# Nanobody recognition of a Corynebacterium helix-turn-helix protein

The target was a helix-turn-helix domain-containing protein from Corynebacterium.

Target sequence: MTTYYMTKDVADIFGIQVSDVAYWCRAGHLKAMPRTSPGQPWRIPKSEVERLAEEGLPPSRRTLERP

Starting nanobody, numbered sequentially along the chain: DVQLVESGGGLVQAGGSLRLSCAASGFTFSKYLMYWGRQAPGKGREWVSGINKRGDNTAYASSVKGRFTISRDNAKNTLYLQMNNLKPEDTALYYCVKFTLYWDSDSDRLKGDNYWGQGTQVTVSS

This is the structural model for those sequences.
Amino acid sequence: MTTYYMTKDVADIFGIQVSDVAYWCRAGHLKAMPRTSPGQPWRIPKSEVERLAEEGLPPSRRTLERP
Amino acid sequence: DVQLVESGGGLVQAGGSLRLSCAASGFTFSKYLMYWGRQAPGKGREWVSGINKRGDNTAYASSVKGRFTISRDNAKNTLYLQMNNLKPEDTALYYCVKFTLYWDSDSDRLKGDNYWGQGTQVTVSS
């Protein structure tokens, strides 16, 4: 059972920039798996990818201040 | 049978505005996530902005945030991109894209299927 997608995988699926996917993980707009160290790549559950396809991509940064 | 026809491109001076339209046919427009992509000369394709089925959730690439606004009119089967404060870096061929998520049994993974229109040229002079 394939359960996790990397930021690159999600970017490829939706045709978007890897940096935008990473931002969404960092900002909590994608519920990635907890990281055990700062250097680990984001791991995104299949259910979150399916949620994005059903509900749409996370909100625009134009409505959020830089963290 | 799927058709995406972009329009509204042109030549504009830096700081100017354009509104792109995409007329969709051959599928039930309101059931699909849509986005705008672009390709500048000598560069790869870049995702610009996306919008969900109902039009109430939007997303933007960092390079265009605060300047571009995506919208859709499901009654008219039309996708829009309002582009304000245009910069020479925005010069590109702009594409309307229909997105479908599917399960790929060969790889046992989710994949995206993208249908791209013909594109409309936007040229921003300084």
């Amino acid at each position: 059972m394939t359960t996790y997608y990397m930021t690159k995988d999600v970017a490829d699926i939706f045709g978007i920039q890897v940096s935008d996917v990473a931002y969404w993980c960092r900002a909590g707009h994608l519920k990635a798996m907890p990281r055990t160290s700062p250097g680990q790549p984001w791991r995104i559950p299949k259910s979150e990818v399916e949620r994005l396809a059903e509900e749409g991509l996370p909100p625009s940064r134009r409505t959020l201040e830089r963290p | 049978d799927v058709q995406l026809v972009e329009s509204g491109g042109g030549l504009v001076q830096a700081g100017g505005s354009l509104r792109l339209s995409c007329a969709a046919s051959g599928f039930t427009f309101s059931k699909y996530l849509m986005y705008w992509g672009r390709q500048a000369p000598g560069k790869g394709r870049e995702w610009v902005s996306g919008i969900n089925k109902r039009g109430d959730n939007t997303a933007y690439a960092s390079s265009v945030k605060g300047r571009f606004t995506i919208s859709r009119d499901n009654a008219k089967n039309t996708l829009y991109l309002q582009m304000n404060n245009l910069k020479p870096e925005d010069t590109a061929l702009y594409y309307c894209v229909k997105f479908t998520l599917y399960w790929d049994s060969d790889s046992d993974r989710l994949k995206g299927d993208n249908y791209w229109g013909q594109g409309t040229q936007v040229t921003v002079s300084s």

All structures and outcomes described here were model predictions, not experimental results.

## T58V

Against the target, the CDR2 mutant T58V was predicted to perform on par with the starting design, which remained the running best. The binder's Thr58 had only grazed target Pro58, Pro59 and Ser60, and valine made no lasting contact. Binder Lys65 came to rest against target Arg62, without evident benefit. The threonine hydroxyl seemed dispensable.

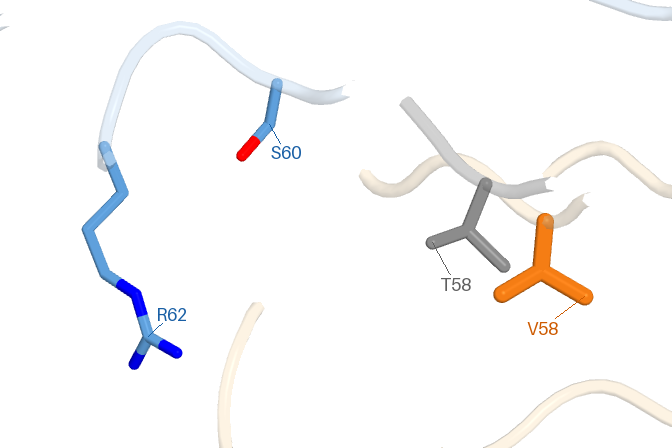
T58V near target Ser60 and Arg62, with the old side chain gray, the new one orange and target residues blue. Each close-up shows one of several predicted models, with close polar atoms joined by dashes; the text goes by what most predictions agree on, which may be fewer bonds.

## D108Y

For the binder carrying D108Y in CDR3, predicted association matched the running best, and the mutation was not kept. Asp108 had brushed target Thr2, whereas tyrosine lay against target Met1. Chain ends are often mobile, which may explain why this contact earned nothing.

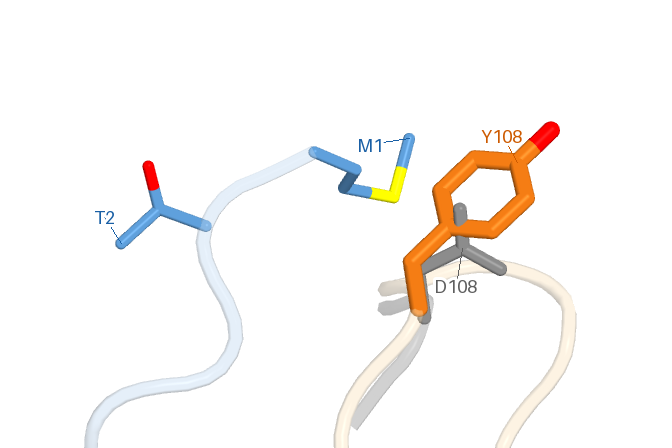
D108Y with target Met1 and Thr2.

## Y35N

With Y35N in CDR1, the binder was predicted to outbind the running best, and took its place. Tyr35 had made only glancing contact with target Phe14, and the smaller asparagine had no steady partner on the target. The contacts did not explain the gain.

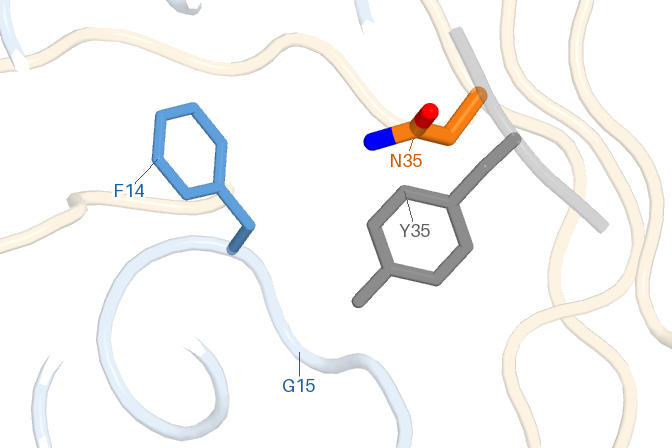
Y35N with target Phe14 and Gly15.

## L33M and G112S

The predicted effect of L33M and G112S on binding was favorable, and this mutant became the running best. In CDR1, Leu33 had skimmed target Leu52, Ala53 and Gly56, while the unbranched, flexible methionine settled against Ala53 and Gly56. In CDR3, Gly112 had scarcely reached target Ile13, whereas serine sat against it and hydrogen-bonded to its backbone. Both mutations turned loose approaches into closer contacts, so either or both could have contributed.

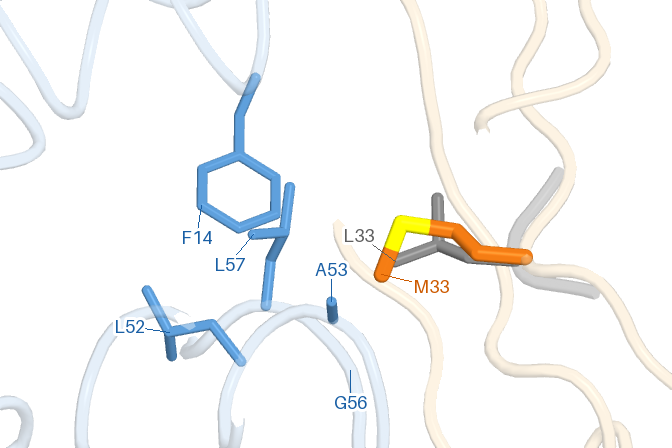
L33M with target Phe14, Leu52, Ala53, Gly56 and Leu57.

## N35Y, D106S, D108E and D113Y

Computed affinity following N35Y, D106S, D108E and D113Y turned out higher, and all four were carried into the new running best. None of these binder positions had held a steady contact, and afterward only Glu108 even brushed the target, at Thr3. Elsewhere, binder Met33 gained contact with target Phe14.

The CDR3 mutations reduced the loop's negative charge, which may have suited a target surface rich in acidic residues, but no mutation could be credited alone. The return of tyrosine in CDR1 showed that Asn35 was not essential.

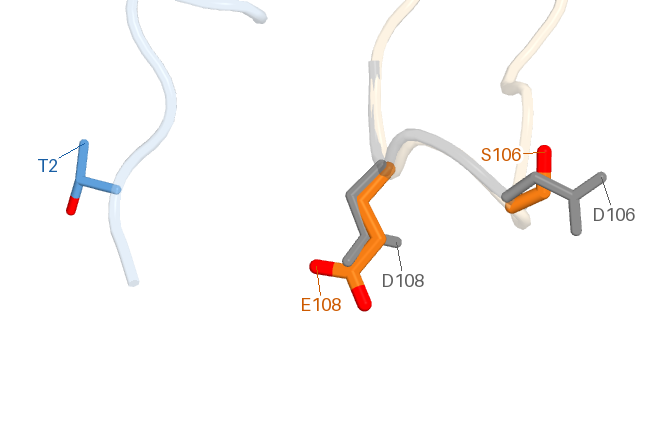
D108E and D106S with target Thr2.

## M33Y and N57S

The model indicated that M33Y in CDR1 and N57S in CDR2 greatly weakened the interface relative to the running best, and both were discarded. Met33 had lain against target Phe14, Ala53 and Gly56, of which the rigid tyrosine kept only Gly56. Binder Asn57 had rested on target Gly56 and hydrogen-bonded to the backbone of target Leu57, while the shorter serine merely grazed Glu55. Hydrogen bonds from binder Tyr60 and Lys65 to target Ser60 also disappeared, suggesting a wider loosening along this target loop.

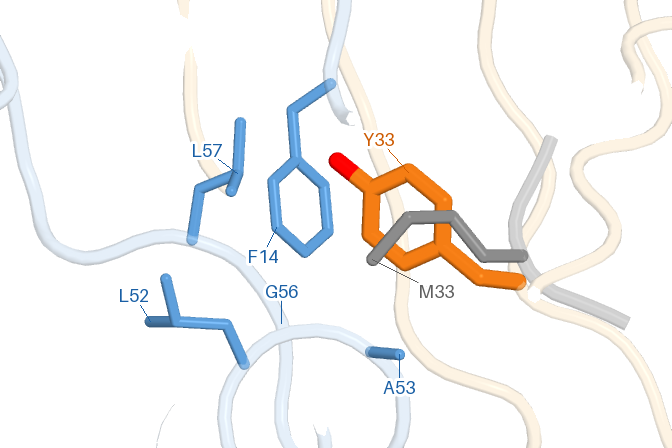
M33Y with target Phe14, Leu52, Ala53, Gly56 and Leu57.

## L101A and S112A

Against the target, the CDR3 mutant with L101A and S112A was predicted to perform far worse than the running best, and was dropped. It could not be placed reliably, so its contacts were unknown. Leu101 had covered target Val49, Glu50 and Ala53 along a helix, and Ser112 had bonded to the backbone of target Ile13. The alanines removed both hydrophobic bulk and a hydroxyl, and either loss might have mattered.

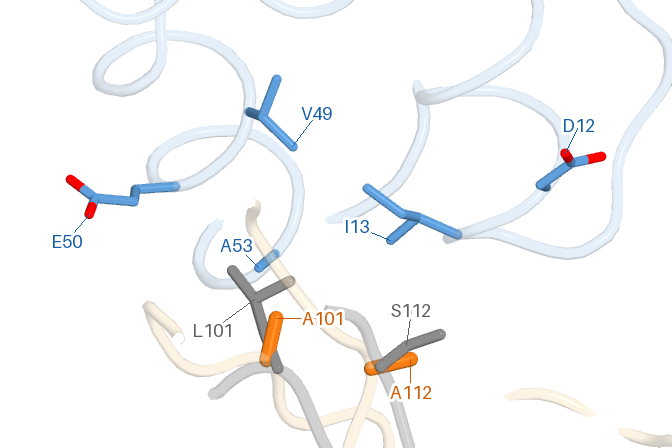
L101A and S112A with target Asp12, Ile13, Val49, Glu50 and Ala53.

## M33L and L101I

For the binder carrying M33L and L101I, predicted association was strongly disfavored relative to the running best, which was retained. Back in CDR1, leucine only skimmed target Leu52, Ala53 and Gly56, giving up methionine's closer fit and its contact with Phe14. In CDR3, Ile101 kept target Ala53 but exchanged Val49 and Glu50 for Ile13. Binder Lys53 gained packing against target Glu54, while binder Lys65 lost its bond to target Ser60. Both mutations preserved hydrophobicity, so side-chain shape was the likely difficulty.

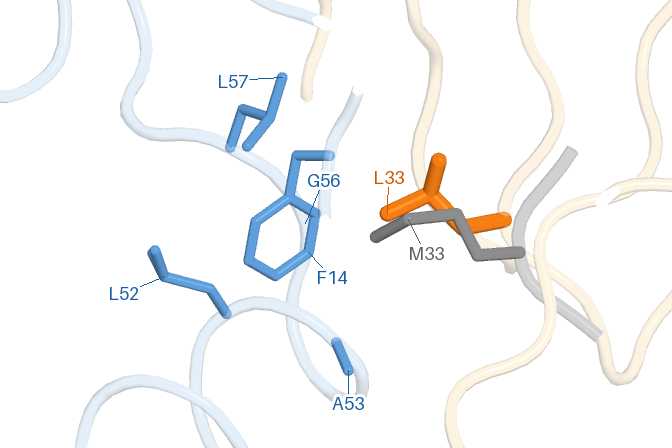
M33L with target Phe14, Leu52, Ala53, Gly56 and Leu57.

## M33Y, Y35L, L110Y and S112V

With M33Y, Y35L, L110Y and S112V in place, the modelled binder appeared to underperform the running best by a wide margin, and was set aside. No dependable binding mode emerged. Binder Leu110 had lain among target Tyr5, Lys46, Val49 and Glu50, with a backbone hydrogen bond to Tyr5. Rings replacing it and Met33 may have crowded the interface, and valine lacked the hydroxyl that Ser112 had offered target Ile13. Tyr35 had held no steady contact to lose.

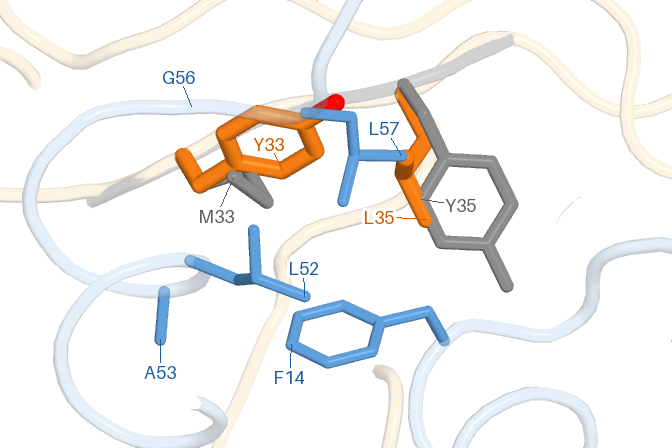
M33Y and Y35L, laid onto the earlier design's pose, with target Phe14, Leu52, Ala53, Gly56 and Leu57.

## N52D

The predicted effect of N52D in CDR2 was strongly unfavorable compared with the running best, and asparagine was kept. Asn52 had rested against target Glu55 and hydrogen-bonded to its backbone, whereas aspartate only grazed Glu55 and Gly56. Binder Met33 and Asn57 both lost contact with target Gly56, and binder Lys65 lost its bond to target Ser60.

Aspartate has nearly the shape of asparagine, but its side chain cannot normally donate a hydrogen bond. It also brought negative charge near target Glu54 and Glu55. Both differences probably counted against it at this helix end.

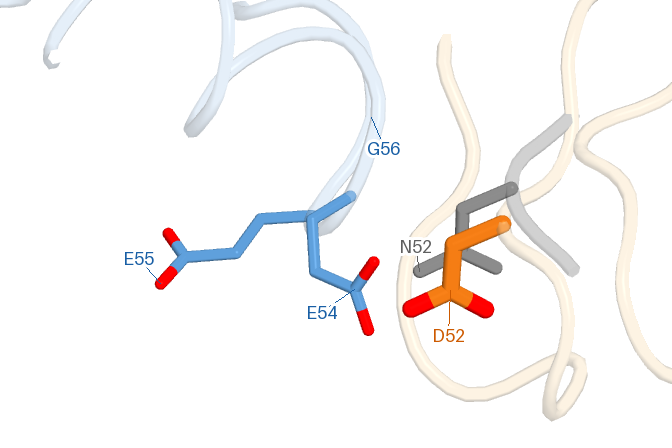
N52D with target Glu54, Glu55 and Gly56.

## L110S and S112Y

Computed affinity following L110S and S112Y in CDR3 turned out far lower than that of the running best, and neither was kept. The mutant's position on the target was uncertain. Serine offered little to replace Leu110 against target Tyr5 and Val49, while tyrosine may have been too large for the place Ser112 had occupied beside target Ile13.

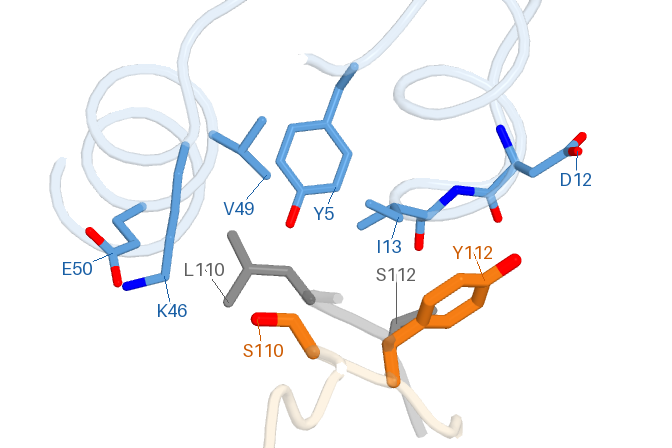
L110S and S112Y, laid onto the earlier design's pose, with target Tyr5, Asp12, Ile13, Lys46, Val49 and Glu50.

## N52K, K53N, R109L and S112I

According to the model, N52K, K53N, R109L and S112I severely weakened the interface, leaving the running best unchanged. No credible complex was obtained. In CDR2, Asn52 had bonded to the backbone of target Glu55, and Lys53 had formed a salt bridge with Glu54. In CDR3, Arg109 had paired with target Asp9, bonded to the backbone of Tyr4 and lain against Tyr5, and Ser112 had bonded to Ile13. Leucine and isoleucine could not supply those polar interactions, and moving the lysine evidently did not compensate.

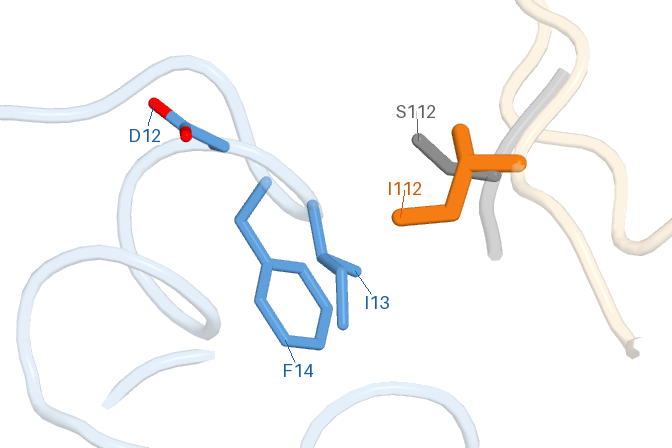
S112I, laid onto the earlier design's pose, with target Asp12, Ile13 and Phe14.

## Y35M, N52H, F99Y and L101I

Against the target, the mutant with Y35M, N52H, F99Y and L101I was predicted to perform much worse than the running best, and was not pursued. Its pose could not be trusted. In CDR3, Phe99 had lain against target Ile13 and Phe14, a nonpolar patch where an added hydroxyl might be costly to bury. Histidine may have disturbed the bond from Asn52 to target Glu55, and isoleucine the fit of Leu101 along the target helix. Tyr35 had lacked a steady partner, and the individual effects were inseparable.

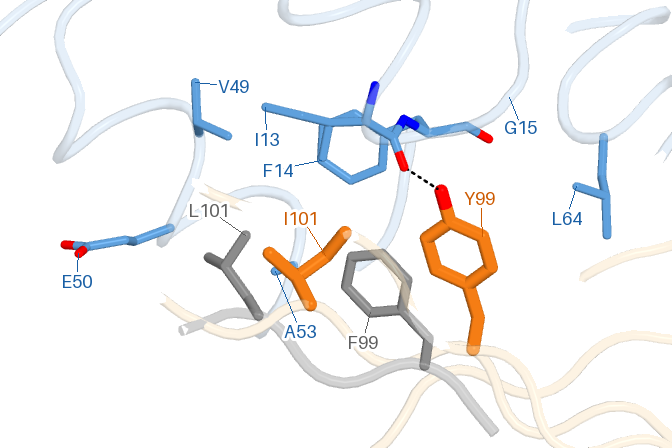
L101I and F99Y with target Ile13, Phe14, Gly15, Val49, Glu50, Ala53 and Leu64.

## N57D and T58M

For the binder carrying N57D and T58M in CDR2, predicted association was heavily disfavored relative to the running best, and both were rejected. The model found no reliable placement. Thr58 had only brushed target Leu57, whereas binder Asn57 had hydrogen-bonded to that residue's backbone. Replacing the amide with a carboxylate was therefore the likelier cause, although methionine's bulk could not be excluded.

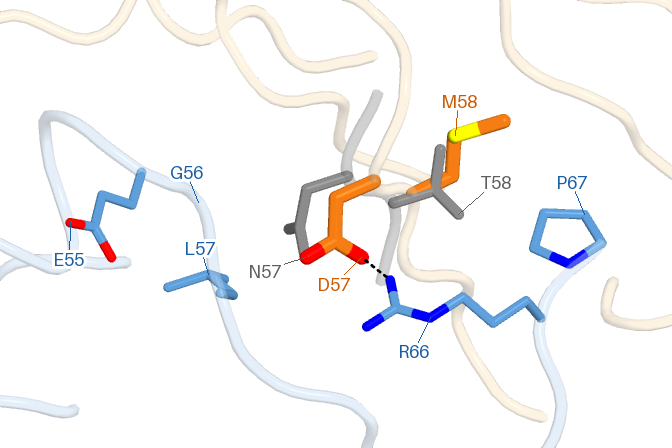
N57D and T58M with target Glu55, Gly56, Leu57, Arg66 and Pro67.

## L110Q and S112L

With L110Q and S112L in CDR3, the binder was predicted to fall far short of the running best, which stood. Its contacts could not be established. Glutamine introduced a polar amide where Leu110 had met target Tyr5 and Val49, and leucine put nonpolar bulk where Ser112 had bonded to target Ile13. Each position plausibly received the chemistry better suited to the other.

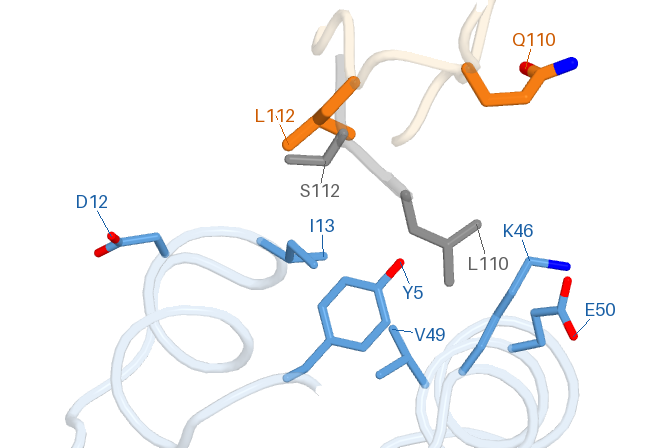
L110Q and S112L, laid onto the earlier design's pose, with target Tyr5, Asp12, Ile13, Lys46, Val49 and Glu50.

## Y35T, T58H, R109W and L110V

The predicted effect of Y35T, T58H, R109W and L110V on binding was highly unfavorable relative to the running best, and none was retained. The complex remained ill defined. Binder Tyr35 and Thr58 had made little contact, so suspicion fell on CDR3. Tryptophan could not reproduce the salt bridge from Arg109 to target Asp9, and valine may have been too short to span target Tyr5, Lys46, Val49 and Glu50 as Leu110 had.

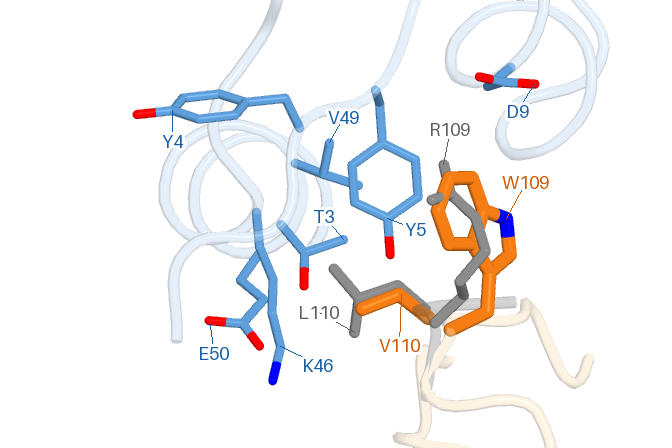
L110V and R109W with target Thr3, Tyr4, Tyr5, Asp9, Lys46, Val49 and Glu50.

## L110Y

Computed affinity following L110Y alone turned out lower than that of the running best, so leucine stayed in this CDR3 position. Tyrosine preserved the backbone bond to target Tyr5 and the packing against Tyr5, Lys46, Val49 and Glu50, and added a hydrogen bond to Glu50. However, binder Met33 lost contact with target Phe14, and binder Leu101 with Glu50. The larger ring apparently won its new bond at the expense of the fit elsewhere.

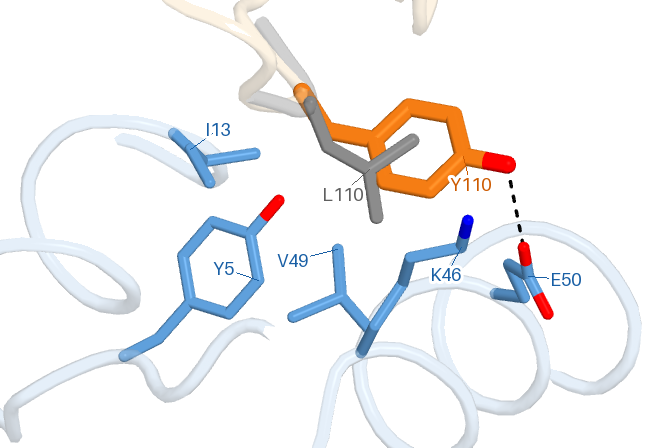
L110Y with target Tyr5, Ile13, Lys46, Val49 and Glu50.

## E108Q

In the model, E108Q in CDR3 left the interface about as strong as that of the running best, and it was not adopted. Glutamine, like glutamate, only brushed target Thr3. Binder Lys65 lost its hydrogen bond to target Ser60, suggesting that neither this bond nor the charge at binder position 108 mattered much.

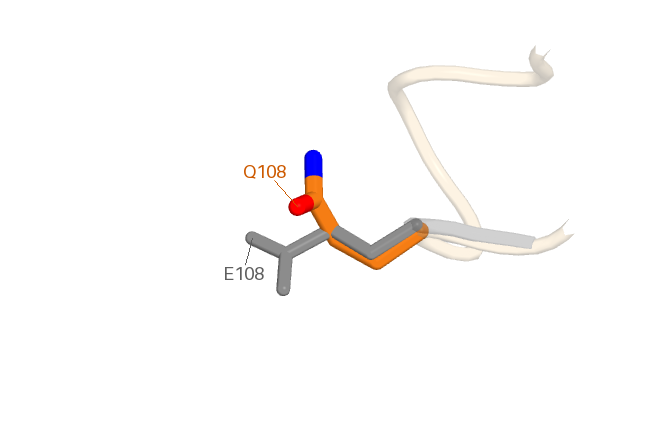
E108Q, with no target residue close enough to be drawn.

## N57L and S112I

Against the target, the mutant with N57L in CDR2 and S112I in CDR3 was predicted to perform far worse than the running best, and was discarded. It had no well-defined binding mode. Asn57 and Ser112 had hydrogen-bonded to the target backbone at Leu57 and Ile13, respectively. Their hydrocarbon replacements could make no such bonds, and may have left those backbone groups without partners.

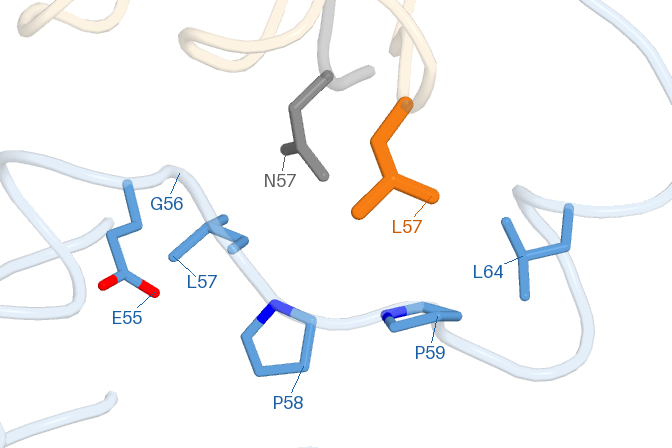
N57L with target Glu55, Gly56, Leu57, Pro58, Pro59 and Leu64.

## The final design

The best design overall carried L33M, D106S, D108E, G112S and D113Y, with Tyr35 restored. It was predicted to bind far better than the starting nanobody, and its interface was modelled with confidence.

Final sequence: DVQLVESGGGLVQAGGSLRLSCAASGFTFSKYMMYWGRQAPGKGREWVSGINKRGDNTAYASSVKGRFTISRDNAKNTLYLQMNNLKPEDTALYYCVKFTLYWDSSSERLKSYNYWGQGTQVTVSS

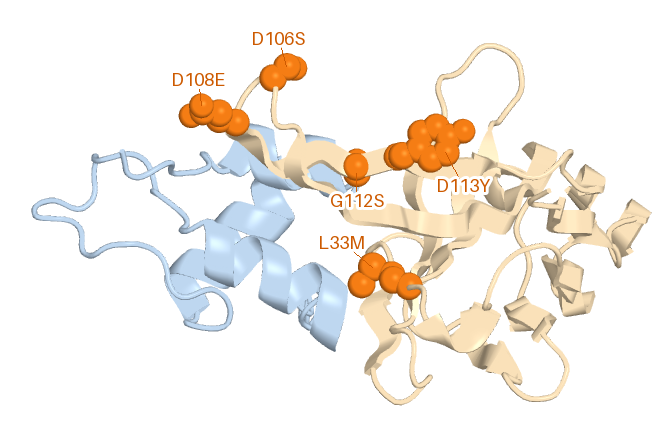
The whole final complex, with the target pale blue, the binder pale orange and side chains that differ from the start as orange spheres.

## What the target wants from a binder

The predictions favored closely fitted hydrophobic side chains over the target's helices. These were a flexible Met33 against target Phe14, Ala53 and Gly56, an aromatic Phe99 against Ile13 and Phe14, and leucines at binder positions 101 and 110 around Val49 and Glu50. Binder Trp47 and Ala59 against target Leu57, and Trp103 against Lys46, extended this surface but were never varied.

They also favored small, neutral hydrogen-bonding residues facing exposed target backbone: Asn52 at Glu55, Asn57 at Leu57 and Ser112 at Ile13. Positive side chains met the target's acids, with binder Lys53 at Glu54, Arg54 at Glu55 and Arg109 at Asp9. Binder positions 58 and 108 tolerated the single mutations tried.

The clearest things to avoid were aspartate at binder position 52 and tyrosine at 110, each unfavorable on its own. Replacing Met33, Asn57, Phe99, Leu101, Arg109 or Ser112 was also disfavored, although that evidence came only from combined mutations. Overall, the predictions favored preserving shape and backbone hydrogen bonds over adding bulk or isolated new contacts.